# Tuning an antibody against CymR, one side chain at a time

An arginine stands out from a helix of CymR, an HTH-type transcriptional regulator from Planctomycetia. In the starting model, three antibody side chains meet it: a glutamate pairs with its charge, a serine offers a hydrogen bond, and a valine rests against it.

The target sequence: MTVSAKTEYACIAMIQLAARYESGQPARLREIVEAQGIPQPFLVQIMAQLKAAGLVLTSRGAAGGYRLAYAPDRISLADIFQVIEGSGDQTESNLQKPTPATEALCGVWGQICQARTKILEEVTLANLAARVAEQPDEMFYI

The starting antibody Fv: VH: QITLKESGPTLVKPTQTLTLTCTFSGFTKTPPAPEESWIRQPPGKALEWLASIAKNDVKSYNPSLKSRLTVTKDTSKNQVVLTMTNMDPVDTATYYCARQERLSFKYWGQGTLVTVSS VL: DIQMTQSPSSLSTSVGDRVTITCRASQDIWPALAWYQQKPGKAPKLLIYDVTTLQSGVASRFSGSGSGTDFTFTISSLQPEDVATYFCQQNFMGIVTFGQGTKLEIK

Here is the predicted structure of the unmutated complex.
């Protein structure tokens, strides 16, 4: 039930693209690396996957970069997870011979998987970008 | 097998409201962010995009027609419905439903000609 | 709105000839550009998306190119079954517009 580093980085990069979608201006790869601290080799691979899936577009030239293909309210976390992780695996027992206990437990795993999927489908990049915009840019330490 | 089919009236009087239904089937796997869309084509003229509705029910409309358009989805019936108010003879066109994938309209219905006249 | 200006409006040429159709956008839309073929009485058929990517099942004689505001659709060797009207389409930031179309005929 853990989120991979690659998936986390993909979501963070996509939130940054969502924050600037209305301007129509692309974000350079280096800009995302510097703002978010994502290792560049991961970000290159992530952006290639997101582009291949049609979630991200590239711009050419000296002002080139990346932008969302769709408005942020159309892209869910589930869409990003599907691209980076693929289809979710079924929850199956590791035991070769299922028992009533095995079946009861797998039923609970199914409910958890369905709840996770529903949350991922309901949370959009617009929701997350709005939450980021509500946070202060700086923190004060005492 | 993916299919889309438009249904609704073929003749509408000026000022009336047009309601068109698209029934779709056969979609088993989809790329991220698919949308169902309505597009019209006046006889001998260019295609004009009207509206789209995303999987998560987010809607978009052609800005020049937005005040006249409503798109809704009924997932229990595999249907997308377009409503267009205050019809005028210039709205005479073939109306298509289409499936948008990768910013393009990959699957199209056969279209239905809607004539607006007194 | 982003306007798409397509040229020529009609074209008559011979089987085997190279056909070129252009679209110009009123602003930079790259790479959100597609090309369609439409035969009389039929719905449009997607040929090319993302400027250069051939849709599955589309003949290799069809190709697309371009950047910025200027885009080109090419048929390398015209076949009789290619008689149709061809349209470009943009989808920059979710508002879709189409070119006026190019009617292609064989002499």

That arginine is the target's Arg74. The heavy chain covers it and the nearby Tyr70, while the light chain lies across the strands carrying target Leu57 and Arg67. Numbering runs sequentially along each chain, without an antibody scheme.

Every structure and binding outcome here comes from computation, with no experiment behind it. Each candidate makes one change to the template, meaning the best design so far.

## Heavy-chain alanine 33 to valine

Ala33, in CDR-H1, sets its methyl group against the target's Tyr70. Compared with the template, the valine variant is predicted to bind better.

Valine keeps the same partner. Its extra methyl groups probably cover the aromatic ring more fully, improving a contact that already exists. This candidate becomes the template.

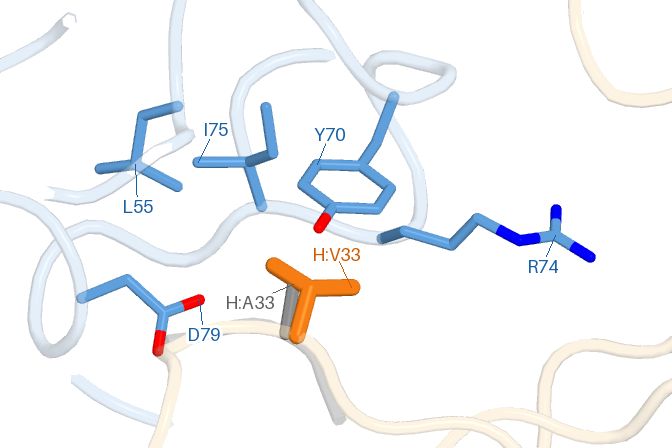
Heavy-chain alanine 33 to valine, with the old side chain in gray, the new one in orange, and target Leu55, Tyr70, Arg74, Ile75 and Asp79 in blue. Here and below, any dashes link polar atoms that lie close in one sampled model; some don't hold up in repeat predictions, and the text doesn't count them.

## Heavy-chain glutamate 35 to aspartate

Glu35, also in CDR-H1, lies along the target's Arg74 and forms a salt bridge with it. The binder bearing aspartate is expected to engage the target far less tightly than the template does.

The salt bridge survives, and heavy-chain Ala54 now touches the arginine, but position 35 loses its close packing. Aspartate is one methylene shorter, which suggests that reach matters here as well as charge. Glutamate stays.

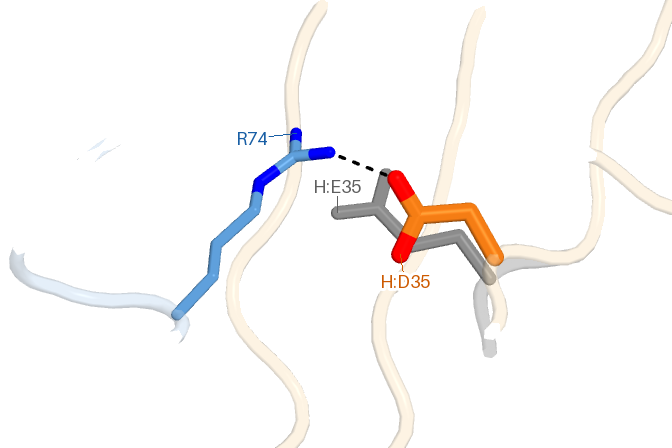
Heavy-chain glutamate 35 to aspartate, beside target Arg74.

## Light-chain methionine 93 to glycine

Met93 extends from CDR-L3 to the target's Tyr21, Glu22 and Gly24. It seems from the modelling that the glycine variant binds much less strongly than the template.

No reliable bound arrangement emerges, so there are no new contacts to inspect. Glycine removes the whole side chain and frees the backbone, and either effect could be responsible. The template keeps methionine.

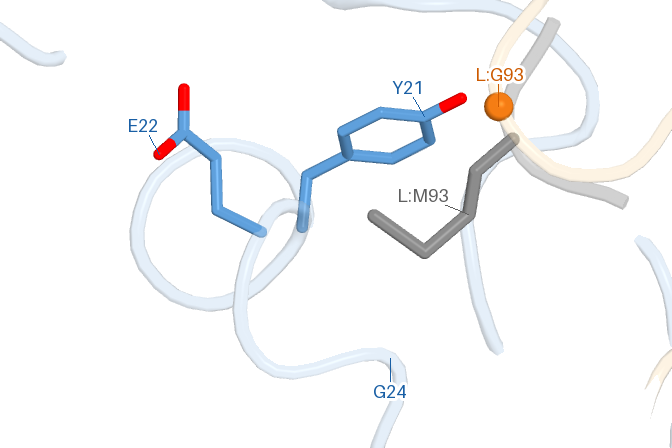
Light-chain methionine 93 to glycine, with target Tyr21, Glu22 and Gly24.

## Heavy-chain glutamate 35 to tyrosine

This candidate returns to Glu35, the charged partner of target Arg74, and puts an aromatic ring there. The prediction for tyrosine, in short: a large setback.

The model cannot place this variant with confidence. Tyrosine can stack against arginine, but it is bulky and uncharged. Taken with the aspartate result, this suggests that the position needs both the charge and the length of glutamate, which is retained.

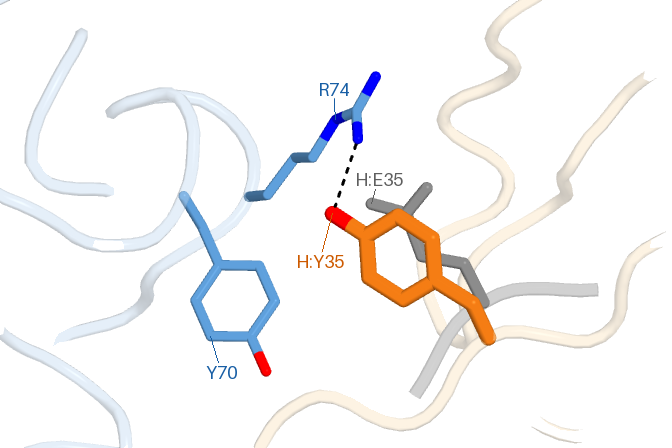
Heavy-chain glutamate 35 to tyrosine, near target Tyr70 and Arg74.

## Light-chain alanine 32 to glutamate

Ala32, in CDR-L1, only grazes the target's Arg67. Set against the template, the glutamate variant has about equivalent predicted binding.

The glutamate settles against target Leu57 and makes no salt bridge with Arg67. Light-chain Trp30 trades target Arg60 for Pro26, Leu57 and Gly65, while light-chain Pro31 loses its contact with Leu57. The gains and losses may simply cancel, and the change is not carried forward.

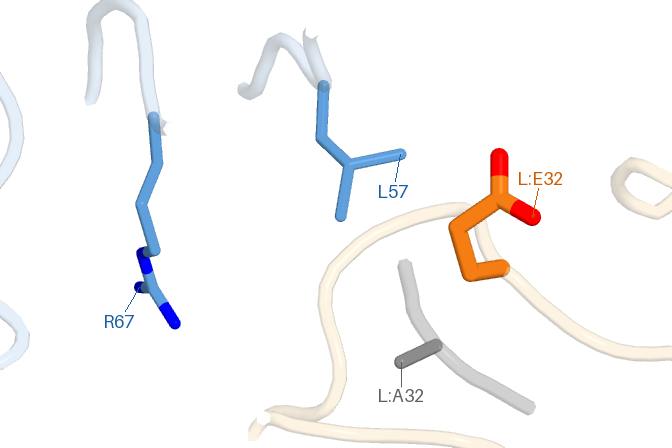
Light-chain alanine 32 to glutamate, with target Leu57 and Arg67.

## Heavy-chain lysine 55 to asparagine

Lys55, in CDR-H2, forms a salt bridge with the target's Asp79. The binder bearing asparagine is predicted to engage the target about as tightly as the template does.

Asparagine finds no lasting partner, so the bridge disappears at little apparent cost. A flexible lysine often gives up about as much in hydration and freedom as it gains from an ion pair, which may be the case here. The template is unchanged.

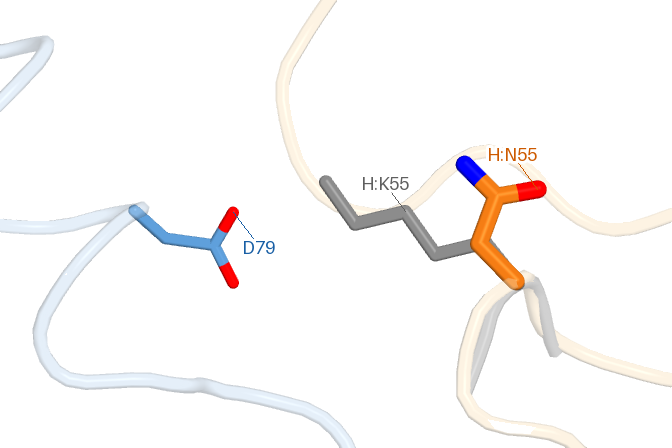
Heavy-chain lysine 55 to asparagine, beside target Asp79.

## Heavy-chain arginine 102 to serine

Arg102, in CDR-H3, hydrogen-bonds to the backbone of target Ala52, while its own backbone bonds to target Tyr70. In the model, the serine variant seems to bind about as strongly as the template.

Serine only brushes Tyr70. The contacts do not explain why losing those hydrogen bonds costs so little. With nothing gained, arginine remains.

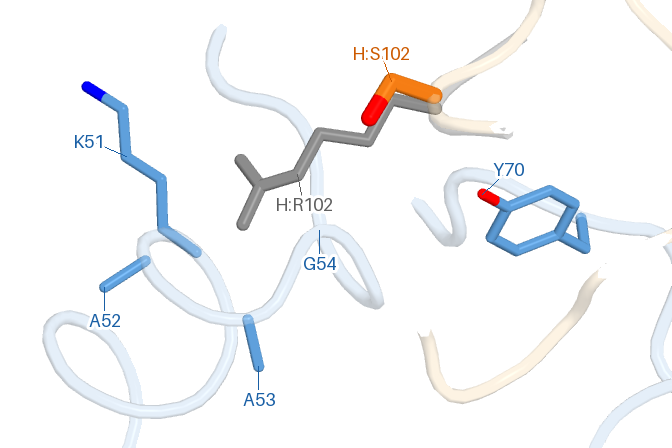
Heavy-chain arginine 102 to serine, with target Lys51, Ala52, Ala53, Gly54 and Tyr70.

## Heavy-chain valine 33 to threonine

Val33 leans on the target's Tyr70, and threonine has nearly the same shape, with a hydroxyl in place of one methyl. The computed verdict on this change: a setback.

Threonine still touches Tyr70 and even adds a hydrogen bond to it. That bond probably fails to repay the cost of taking a hydroxyl out of water. Since valine outperforms both alanine and threonine, the position appears to reward nonpolar bulk. Valine stays.

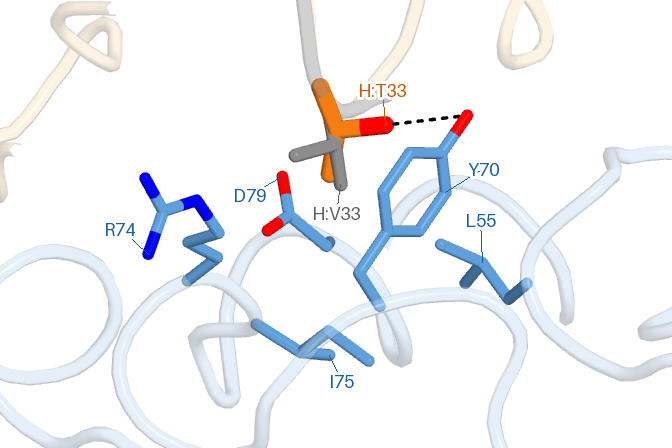
Heavy-chain valine 33 to threonine, among target Leu55, Tyr70, Arg74, Ile75 and Asp79.

## Heavy-chain serine 60 to tyrosine

Ser60, in CDR-H2, makes a hydrogen bond with the target's Arg74. When the tyrosine variant is weighed against the template, its modelled binding is far worse.

The complex has no dependable predicted geometry. Both residues carry a hydroxyl, but tyrosine holds it at the far end of a large ring, which likely breaks the bond and crowds the arginine. The change is dropped.

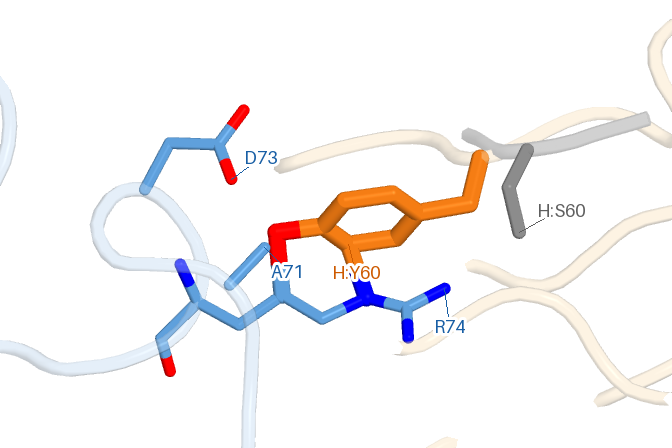
Heavy-chain serine 60 to tyrosine, near target Ala71, Asp73 and Arg74.

## Heavy-chain valine 58 to aspartate

Val58, in the same loop, sits against the target's Asp73 and Arg74. With aspartate here, the binder is expected to hold the target much less tightly than the template does.

How this candidate would dock is uncertain. An acid might suit the arginine, but it would also lie close to target Asp73. Charge repulsion and the loss of valine's nonpolar surface are both plausible causes. The template keeps valine.

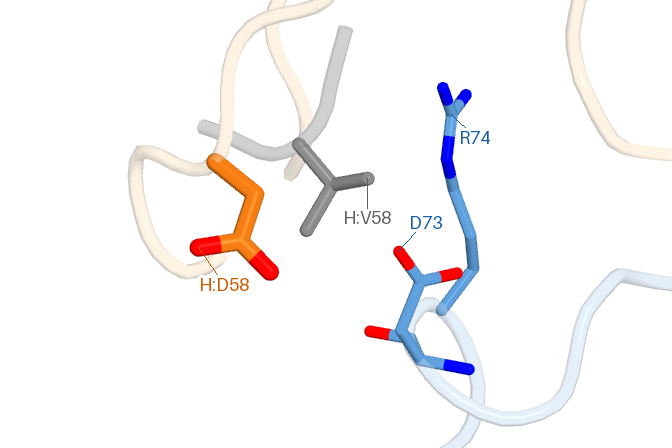
Heavy-chain valine 58 to aspartate, with target Asp73 and Arg74.

## Heavy-chain leucine 103 to asparagine

Leu103, in CDR-H3, nestles among the target's Leu57, Ala69 and Tyr70. The calculations suggest that the asparagine variant binds far less strongly than the template.

They yield no trustworthy placement for it. Asparagine is roughly leucine's size, so polarity is the likelier problem: an amide is a poor match for a patch of aliphatic and aromatic side chains. Leucine is retained.

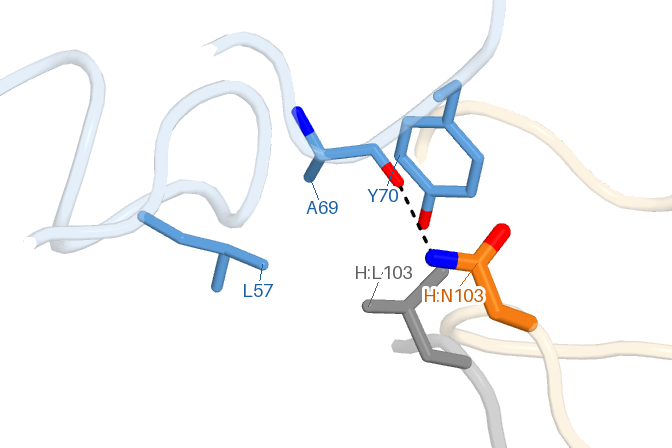
Heavy-chain leucine 103 to asparagine, facing target Leu57, Ala69 and Tyr70.

## Light-chain proline 31 to aspartate

Pro31, in CDR-L1, rests on the target's Leu57. The predicted result for aspartate: an improvement.

Aspartate keeps that contact and adds a salt bridge to target Lys51 and a hydrogen bond to target Thr58. Next door, light-chain Trp30 leaves target Arg60 for Pro26, Leu57 and Gly65. Heavy-chain Leu103 loses touch with target Leu57, and light-chain Met93 with target Glu22.

The same Trp30 exchange accompanies glutamate at light-chain position 32 with no net benefit, so the new polar bonds are the more likely source of the gain. This candidate becomes the template.

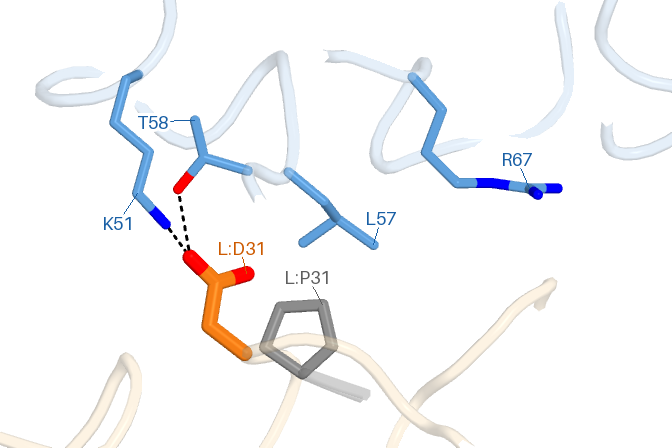
Light-chain proline 31 to aspartate, with target Lys51, Leu57, Thr58 and Arg67.

## Heavy-chain threonine 28 to serine

Thr28 belongs to CDR-H1 but has no consistent contact with the target. Judged against the updated template, the serine variant has much the same computed binding.

Serine finds no partner either. Removing a methyl group away from the contact surface presumably alters little, and the template stands.

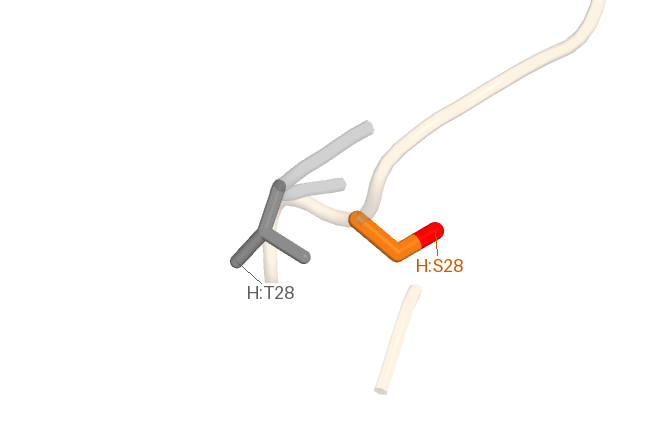
Heavy-chain threonine 28 to serine, with no target residue close enough to be drawn.

## Heavy-chain proline 31 to asparagine

The heavy chain has its own Pro31, in CDR-H1, which just skims the target's Gln82. The binder bearing asparagine is modelled to engage the target about as tightly as the template does.

Asparagine makes no persistent contact, and the faint one it replaces probably contributes little. Proline stays.

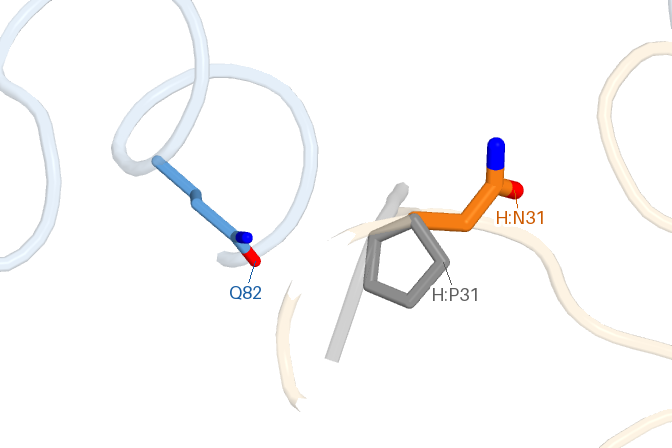
Heavy-chain proline 31 to asparagine, near target Gln82.

## The resulting design

The best design overall carries two changes, heavy-chain alanine 33 to valine and light-chain proline 31 to aspartate. It is predicted to bind far better than the starting antibody, although confidence in its modelled interface is only moderate.

Its sequence: VH: QITLKESGPTLVKPTQTLTLTCTFSGFTKTPPVPEESWIRQPPGKALEWLASIAKNDVKSYNPSLKSRLTVTKDTSKNQVVLTMTNMDPVDTATYYCARQERLSFKYWGQGTLVTVSS VL: DIQMTQSPSSLSTSVGDRVTITCRASQDIWDALAWYQQKPGKAPKLLIYDVTTLQSGVASRFSGSGSGTDFTFTISSLQPEDVATYFCQQNFMGIVTFGQGTKLEIK

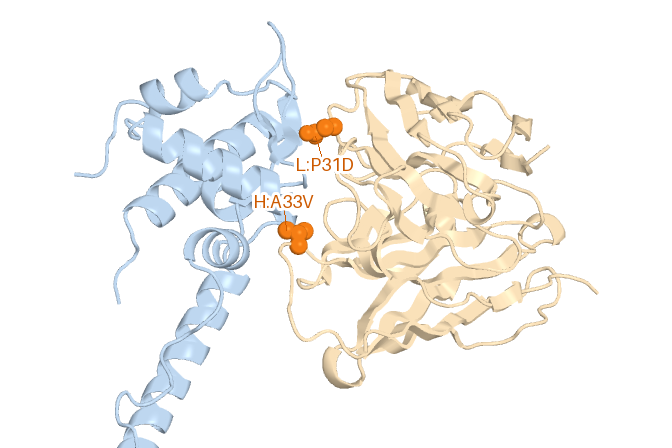
The whole final complex, with the target in pale blue, the binder in pale orange, and the side chains that differ from the start as orange spheres.

## What CymR wants from a binder

Around target Arg74, the predictions favor a closely fitted heavy-chain trio: a long acidic side chain at Glu35, a compact nonpolar one at Val58, and a small hydrogen-bonding one at Ser60. Shortening the acid, putting tyrosine at 35 or 60, or adding an acid at 58 sharply weakens predicted binding.

Around target Tyr70, they favor hydrophobic side chains, supplied by heavy-chain Val33 and Leu103. Polar substitutes of similar size are best avoided, even one that adds a hydrogen bond.

On the light chain, the models prefer Asp31, an acid within reach of target Lys51 and Thr58, and a substantial side chain such as Met93 against target Tyr21, where glycine fares badly. Light-chain Trp30 and Phe92 provide aromatic cover for target Leu57 and Arg67, though no candidate tests them directly.

Heavy-chain positions 28, 31, 55 and 102 and light-chain position 32 each tolerate the one substitution tried. The predictions leave more freedom there, and favor keeping size, charge and polarity closely matched at the positions that carry the interface.